# Shaping a minibinder against a Nannocystis DUF4276 family protein

The target is a DUF4276 family protein from Nannocystis, possibly a single domain of it: MSELAVLFEDDAHESMLRQLLRRVYGLTPPRVRYRRCVDCNGVEKAVREEVQYLRSKNFQKDRALLVVIDADRFGVEGRKRRFDQLLEAAGLSGRQDGERIAYVVPRLEAENWYVHFCCPERRPVSEEQDFKGDTDWRRLEANLGAAARELARAWPRATKEELPSIRDARLELKRVM

The starting design is a minibinder of 74 residues: SEEEYRELYEYLKEKYGGEALKSIRAILDALIEEIQAMDEEDAEYTRRIHDAIALVYDLLAAFRDLAEDEEENA

The target site is rich in positive charge. It includes helical residues R18, R22, K45, R48 and R149, a strand from V32 to R36, and loops offering nonpolar surface around P29 and V38. The binder meets it with its second and third helices. All structures and outcomes here are a model's estimates, computed rather than measured.

## 1. Position 32

What happens with I to M at position 32, in the binder's second helix?

Prediction: The modelled interface deteriorates. Isoleucine rests against target R36 and V38, whereas the more flexible methionine only grazes them. Contacts from the third helix to target K45 and E49 also disappear. The parent sequence keeps I32.

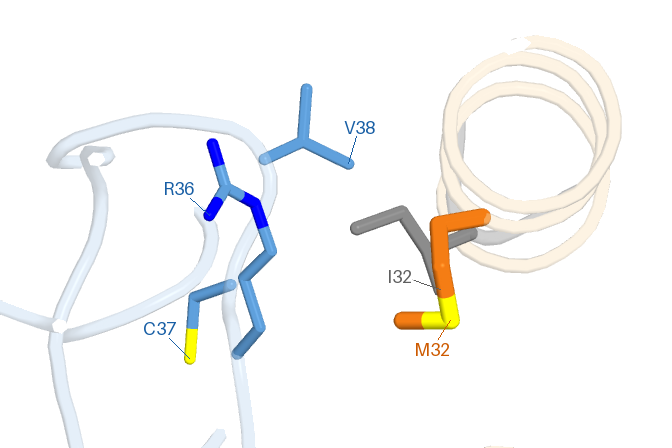
I to M at position 32 beside target R36, C37 and V38, with the old side chain gray, the new one orange and target residues blue. The close-ups each come from a single predicted structure, whose polar contacts are dashed; only those that persist from model to model count as bonds in the text.

## 2. Position 40

How does E to W at position 40, at the start of the third helix, fare?

Prediction: Predicted affinity decreases. Binder E40 makes a backbone hydrogen bond to target K45, but tryptophan finds no lasting partner. Binder Q36 gains contacts, which apparently cannot offset a lost salt bridge from binder D39 to target K45 and lost packing on target E49. E40 stays.

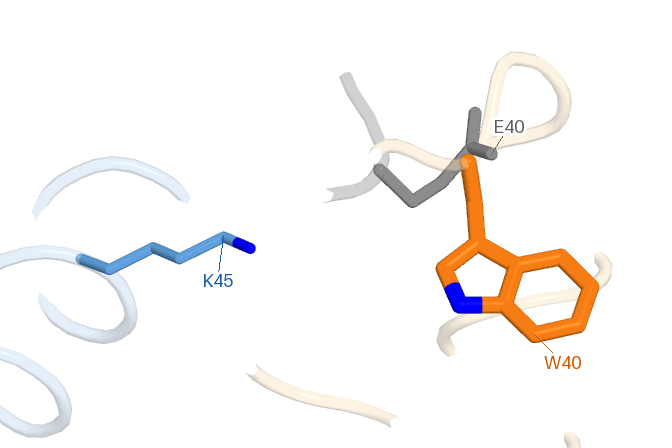
E to W at position 40, with target K45.

## 3. Position 61

What follows from A to L at position 61, further along the third helix?

Prediction: This is a large predicted loss. Alanine sits against target R18, and with leucine the model cannot place the binder reliably. A plausible inference is that this close approach leaves room only for a small side chain. A61 stays.

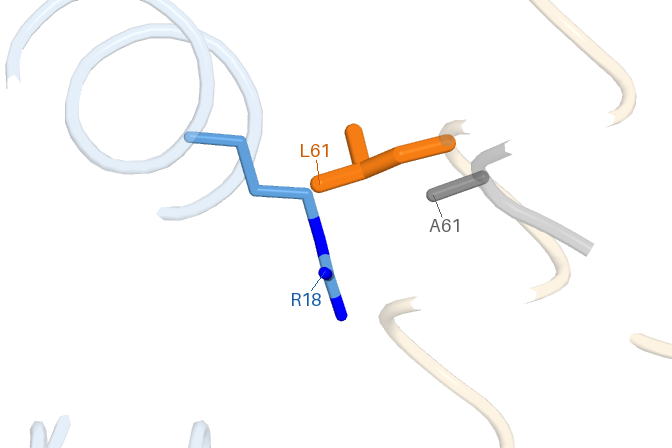
A to L at position 61 beside target R18, with the mutant laid onto the earlier pose.

## 4. Position 32

And what of E in the second helix, with I to E at position 32?

Prediction: The mutant is far less likely to bind, by the model. Isoleucine's packing on target R36 and V38 gives way to an uncertain binding arrangement. Glutamate could in principle pair with arginine, but covering nonpolar V38 with a charge is probably costly. The parent sequence is unchanged.

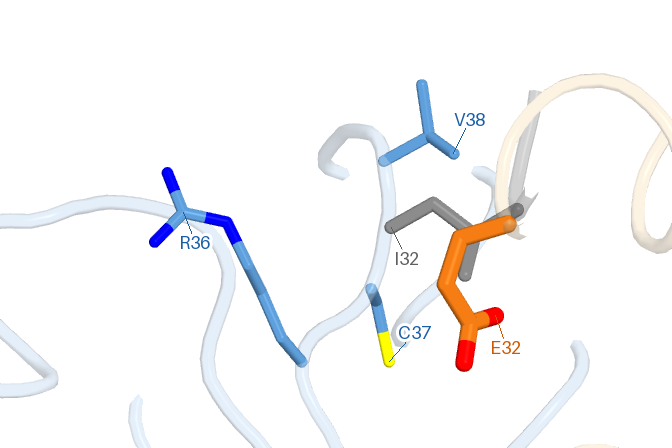
I to E at position 32, with target R36, C37 and V38.

## 5. Positions 59 and 62

What do L to Y at position 59 and A to Y at position 62, both in the third helix, do together?

Prediction: The modelled interface improves. Neither original residue touches the target steadily. Now Y59 lies against target P29, and Y62 against target R22, T28 and P29; aromatic faces generally suit proline rings and arginine side chains. The binder shifts, bringing its Y57 onto target R18 while giving up salt bridges to target D11 and R36. Both mutations enter the parent sequence, although this mutant cannot divide the credit between them.

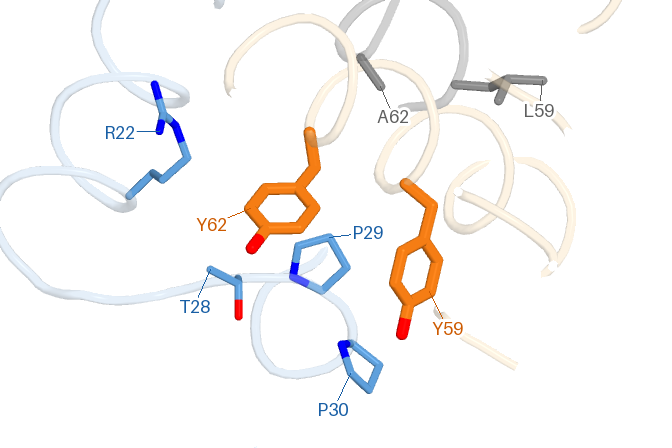
L to Y at position 59 and A to Y at position 62, with target R22, T28, P29 and P30.

## 6. Position 46

Does T to I at position 46, early in the third helix, matter?

Prediction: Predicted affinity increases. In the current pose neither residue has a steady target contact, so direct interactions do not explain the gain. The effect may be indirect, since binder I32 regains its packing on target R36 and V38, while binder R47 and H50 lose contacts. I46 is carried forward.

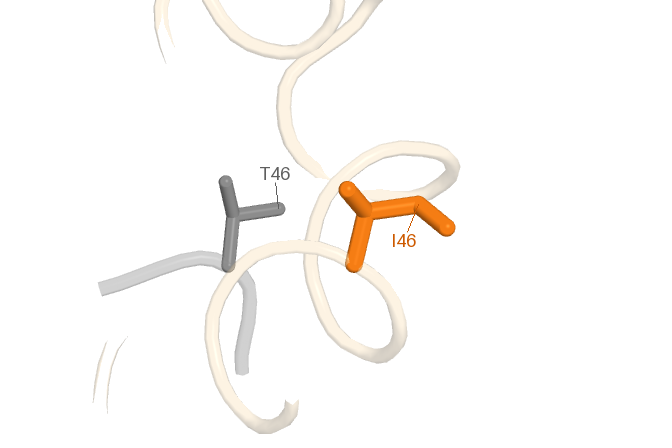
T to I at position 46, with the old binder laid onto the new pose.

## 7. Position 62

How does the third helix take Y to L at position 62?

Prediction: The calculation strongly disfavors it. Tyrosine spans target R22, T28 and P29, while leucine holds none of them, and the binder moves. With Y59 still present, this isolates the importance of Y62 and suggests that a hydrophobic side chain without the ring's reach is insufficient. Y62 stays.

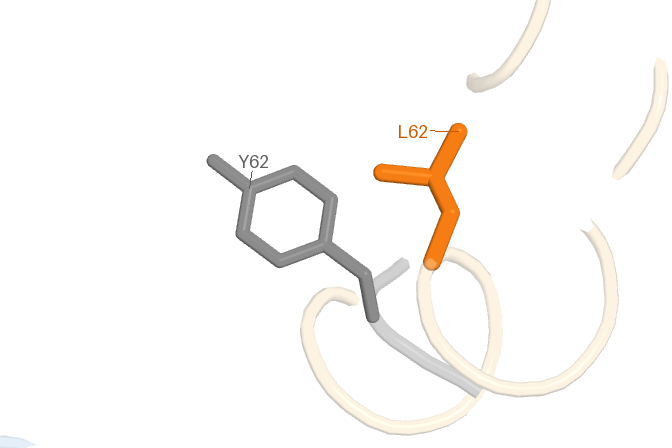
Y to L at position 62, with the old binder laid onto the new pose.

## 8. Position 40

What comes of shortening an acid, with E to D at position 40?

Prediction: Predicted affinity is essentially unchanged. Aspartate adds a salt bridge to target K45 but, like glutamate, sits near the negative charge of target E49. Contacts with target R33 are lost elsewhere, perhaps cancelling the benefit. The parent sequence keeps E40.

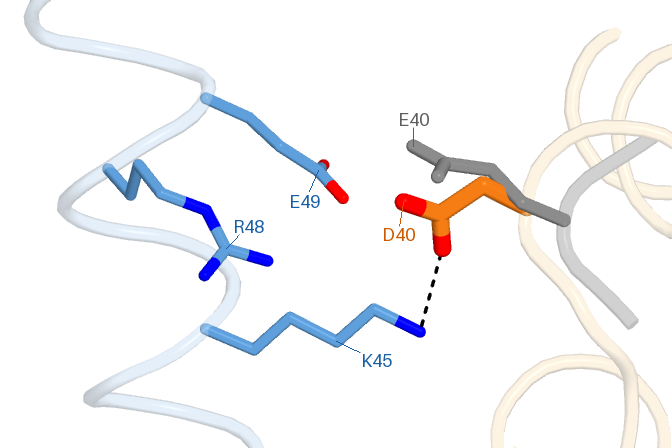
E to D at position 40, with target K45, R48 and E49.

## 9. Position 32

What does I to M at position 32 do in the present parent sequence?

Prediction: This time it brings a predicted gain. Isoleucine touches target R36 and V38, while methionine extends across R35, C37 and V38. Binder M38 adds a backbone hydrogen bond to target K45, and binder E40 a salt bridge to target R48. The same mutation is disfavored in mutant 1, so the intervening mutations have probably changed what this position can reach. M32 is adopted.

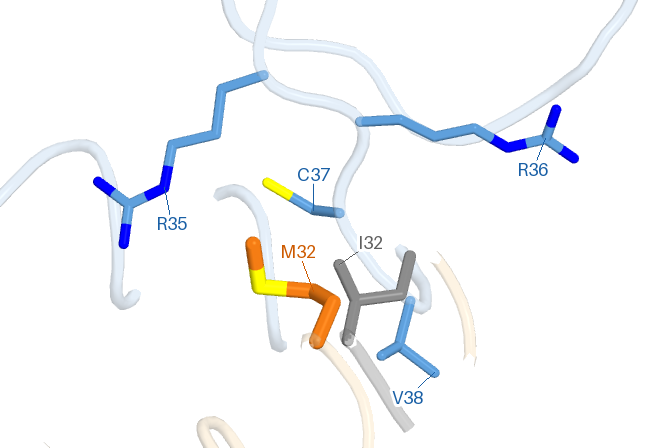
I to M at position 32, with target R35, R36, C37 and V38.

## 10. Positions 57 and 64

What is the effect of Y to H at position 57 together with R to Q at position 64, both in the third helix?

Prediction: The modelled interface deteriorates sharply. Histidine replaces tyrosine's packing on target R18 with a hydrogen bond, and glutamine loses the faint contact that binder R64 has with the same arginine. Losing the larger ring may matter, but either mutation could be responsible. Neither is kept.

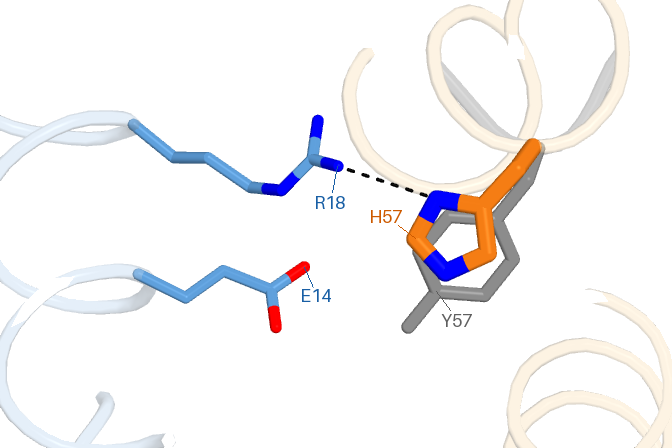
Y to H at position 57, with target E14 and R18.

## 11. Position 58

What if a third-helix acid becomes an amide, with D to N at position 58?

Prediction: The mutant is less likely to bind, by the model. Asparagine preserves both the packing on target Y34 and the hydrogen bond to its backbone, but the salt bridge to target R18 becomes a plain hydrogen bond. This suggests that the charge itself contributes. D58 stays.

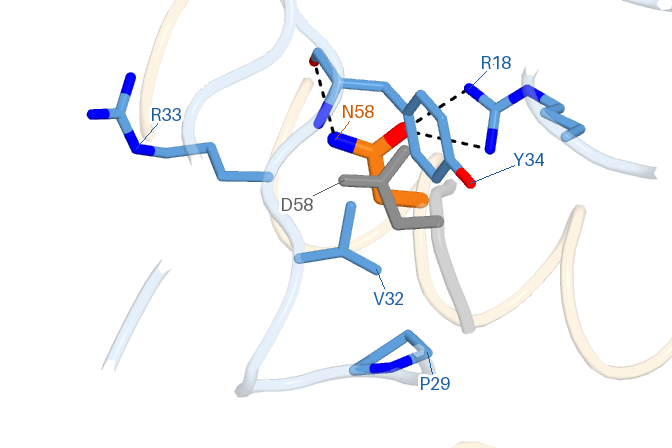
D to N at position 58, with target R18, P29, V32, R33 and Y34.

## 12. Position 32

How does M to L at position 32 compare with the parent sequence?

Prediction: The result is a predicted loss. Methionine lies along target R35, C37 and V38, whereas leucine merely brushes R36 and V38. Binder Q36 also loses its hydrogen bond to target D39. Both side chains are nonpolar, so reach and shape probably make the difference. M32 is retained.

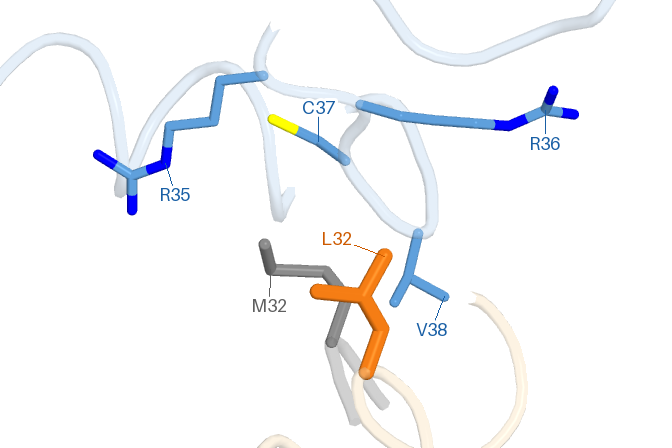
M to L at position 32, with target R35, R36, C37 and V38.

## 13. Positions 40 and 57

What happens when E to D at position 40 accompanies Y to F at position 57?

Prediction: The calculation has no clear preference. Aspartate keeps the salt bridge to target R48 and adds one to K45, still near target E49. Phenylalanine rests on target R18 as tyrosine does, suggesting that the hydroxyl is dispensable, though the mutations could mask each other. Neither is carried forward.

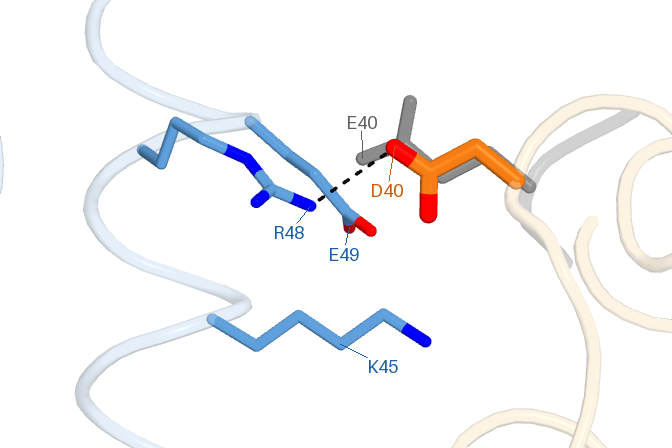
E to D at position 40, with target K45, R48 and E49.

## 14. Position 68

What about E to F at position 68, near the end of the third helix?

Prediction: The mutant is about as likely to bind, by the model. A salt bridge to target R149 becomes packing against that residue. Arginine offers both a charge and a flat surface, which may make this an even trade. E68 stays.

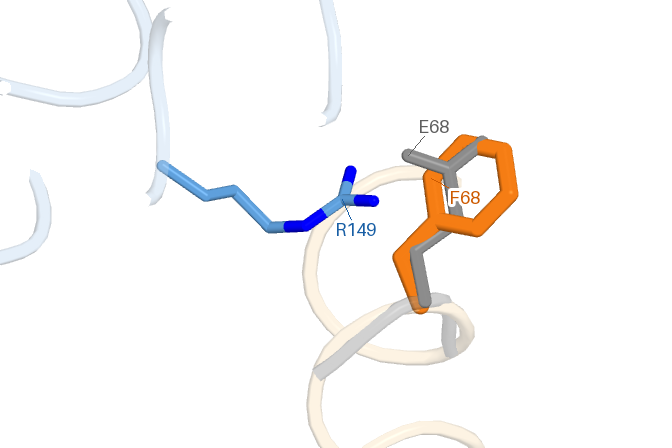
E to F at position 68, with target R149.

## 15. Position 32

How does a ring fare in the second helix, with M to F at position 32?

Prediction: Predicted affinity holds roughly steady. Phenylalanine keeps the contacts with target C37 and V38 and touches G42 in place of R35. Binder D29 gains a salt bridge to target R36, while binder Q36 loses its hydrogen bond to target D39. Reaching target C37 may be what methionine and phenylalanine usefully share. The parent sequence keeps M32.

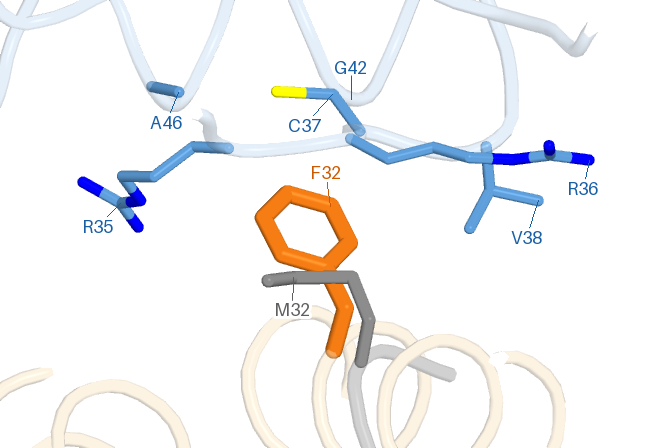
M to F at position 32, with target R35, R36, C37, V38, G42 and A46.

## 16. Position 58

What results from a nonpolar replacement, D to M at position 58?

Prediction: Predicted affinity decreases steeply. Methionine touches target P29 but gives up the salt bridge to target R18 and the contacts with Y34, and the binder shifts. The loss is larger than with asparagine, consistent with both charge and hydrogen bonding mattering here. D58 stays.

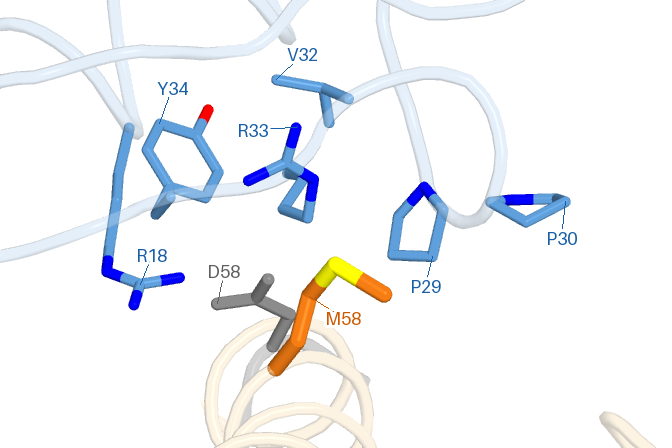
D to M at position 58, with target R18, P29, P30, V32, R33 and Y34.

## 17. Position 55

Does L to A at position 55, midway along the third helix, make a difference?

Prediction: The modelled interface is about as good as before. Leucine only skims target P30, so probably little is sacrificed when alanine makes no steady contact. Binder D51 gains a salt bridge to target R35. The parent sequence keeps L55.

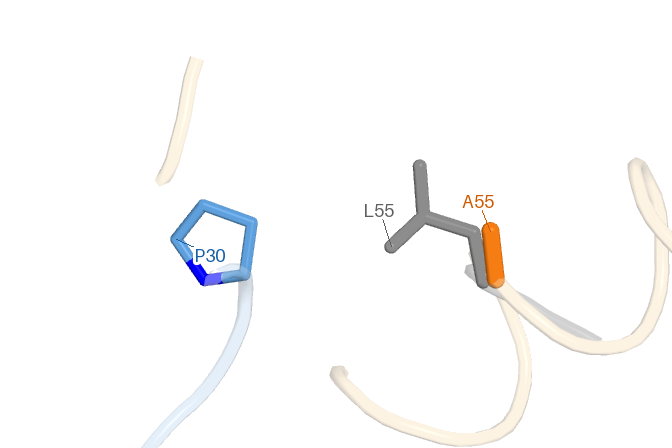
L to A at position 55, with target P30.

## What this target wants from a binder

The best design overall is mutant 9: SEEEYRELYEYLKEKYGGEALKSIRAILDALMEEIQAMDEEDAEYIRRIHDAIALVYDYLAYFRDLAEDEEENA

It carries I to M at position 32, T to I at position 46, L to Y at position 59 and A to Y at position 62. The calculation strongly favors it over the start and models its interface with confidence.

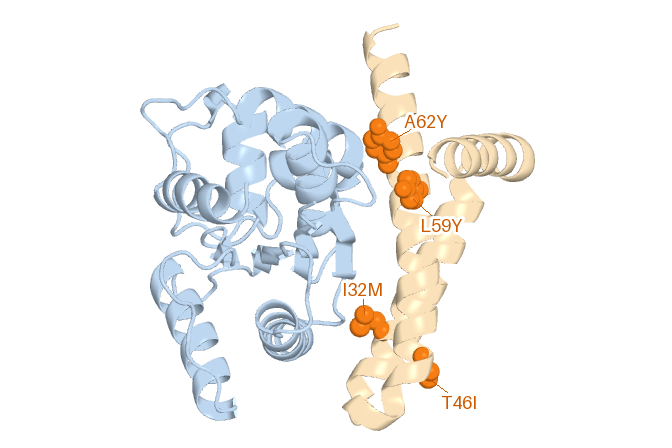
The final complex, with the target pale blue, the binder pale orange and side chains that differ from the start as orange spheres.

Along the binder's third helix, the predictions favor tyrosines at 59 and 62 against the target's P29 loop, with the clearest evidence for Y62. Around target R18, they favor aspartate at 58, which also bonds to the backbone of target Y34, a small residue at 61, and probably a tyrosine or phenylalanine ring at 57.

With those tyrosines and I46 in place, the predictions favor a nonpolar side chain at binder position 32 that reaches target C37 and V38, either methionine or phenylalanine. Isoleucine is preferred to threonine at 46 despite making no steady contact. Other binder positions are more tolerant: 40 accepts either acid, 55 accepts alanine and 68 accepts phenylalanine.

In the backgrounds tried, the calculation disfavors glutamate or leucine at 32, tryptophan at 40, asparagine or methionine at 58, leucine at 61 or 62, and histidine at 57 combined with glutamine at 64. Such preferences can depend on the rest of the binder, so a mutation disfavored in one pose may be worth testing again in another.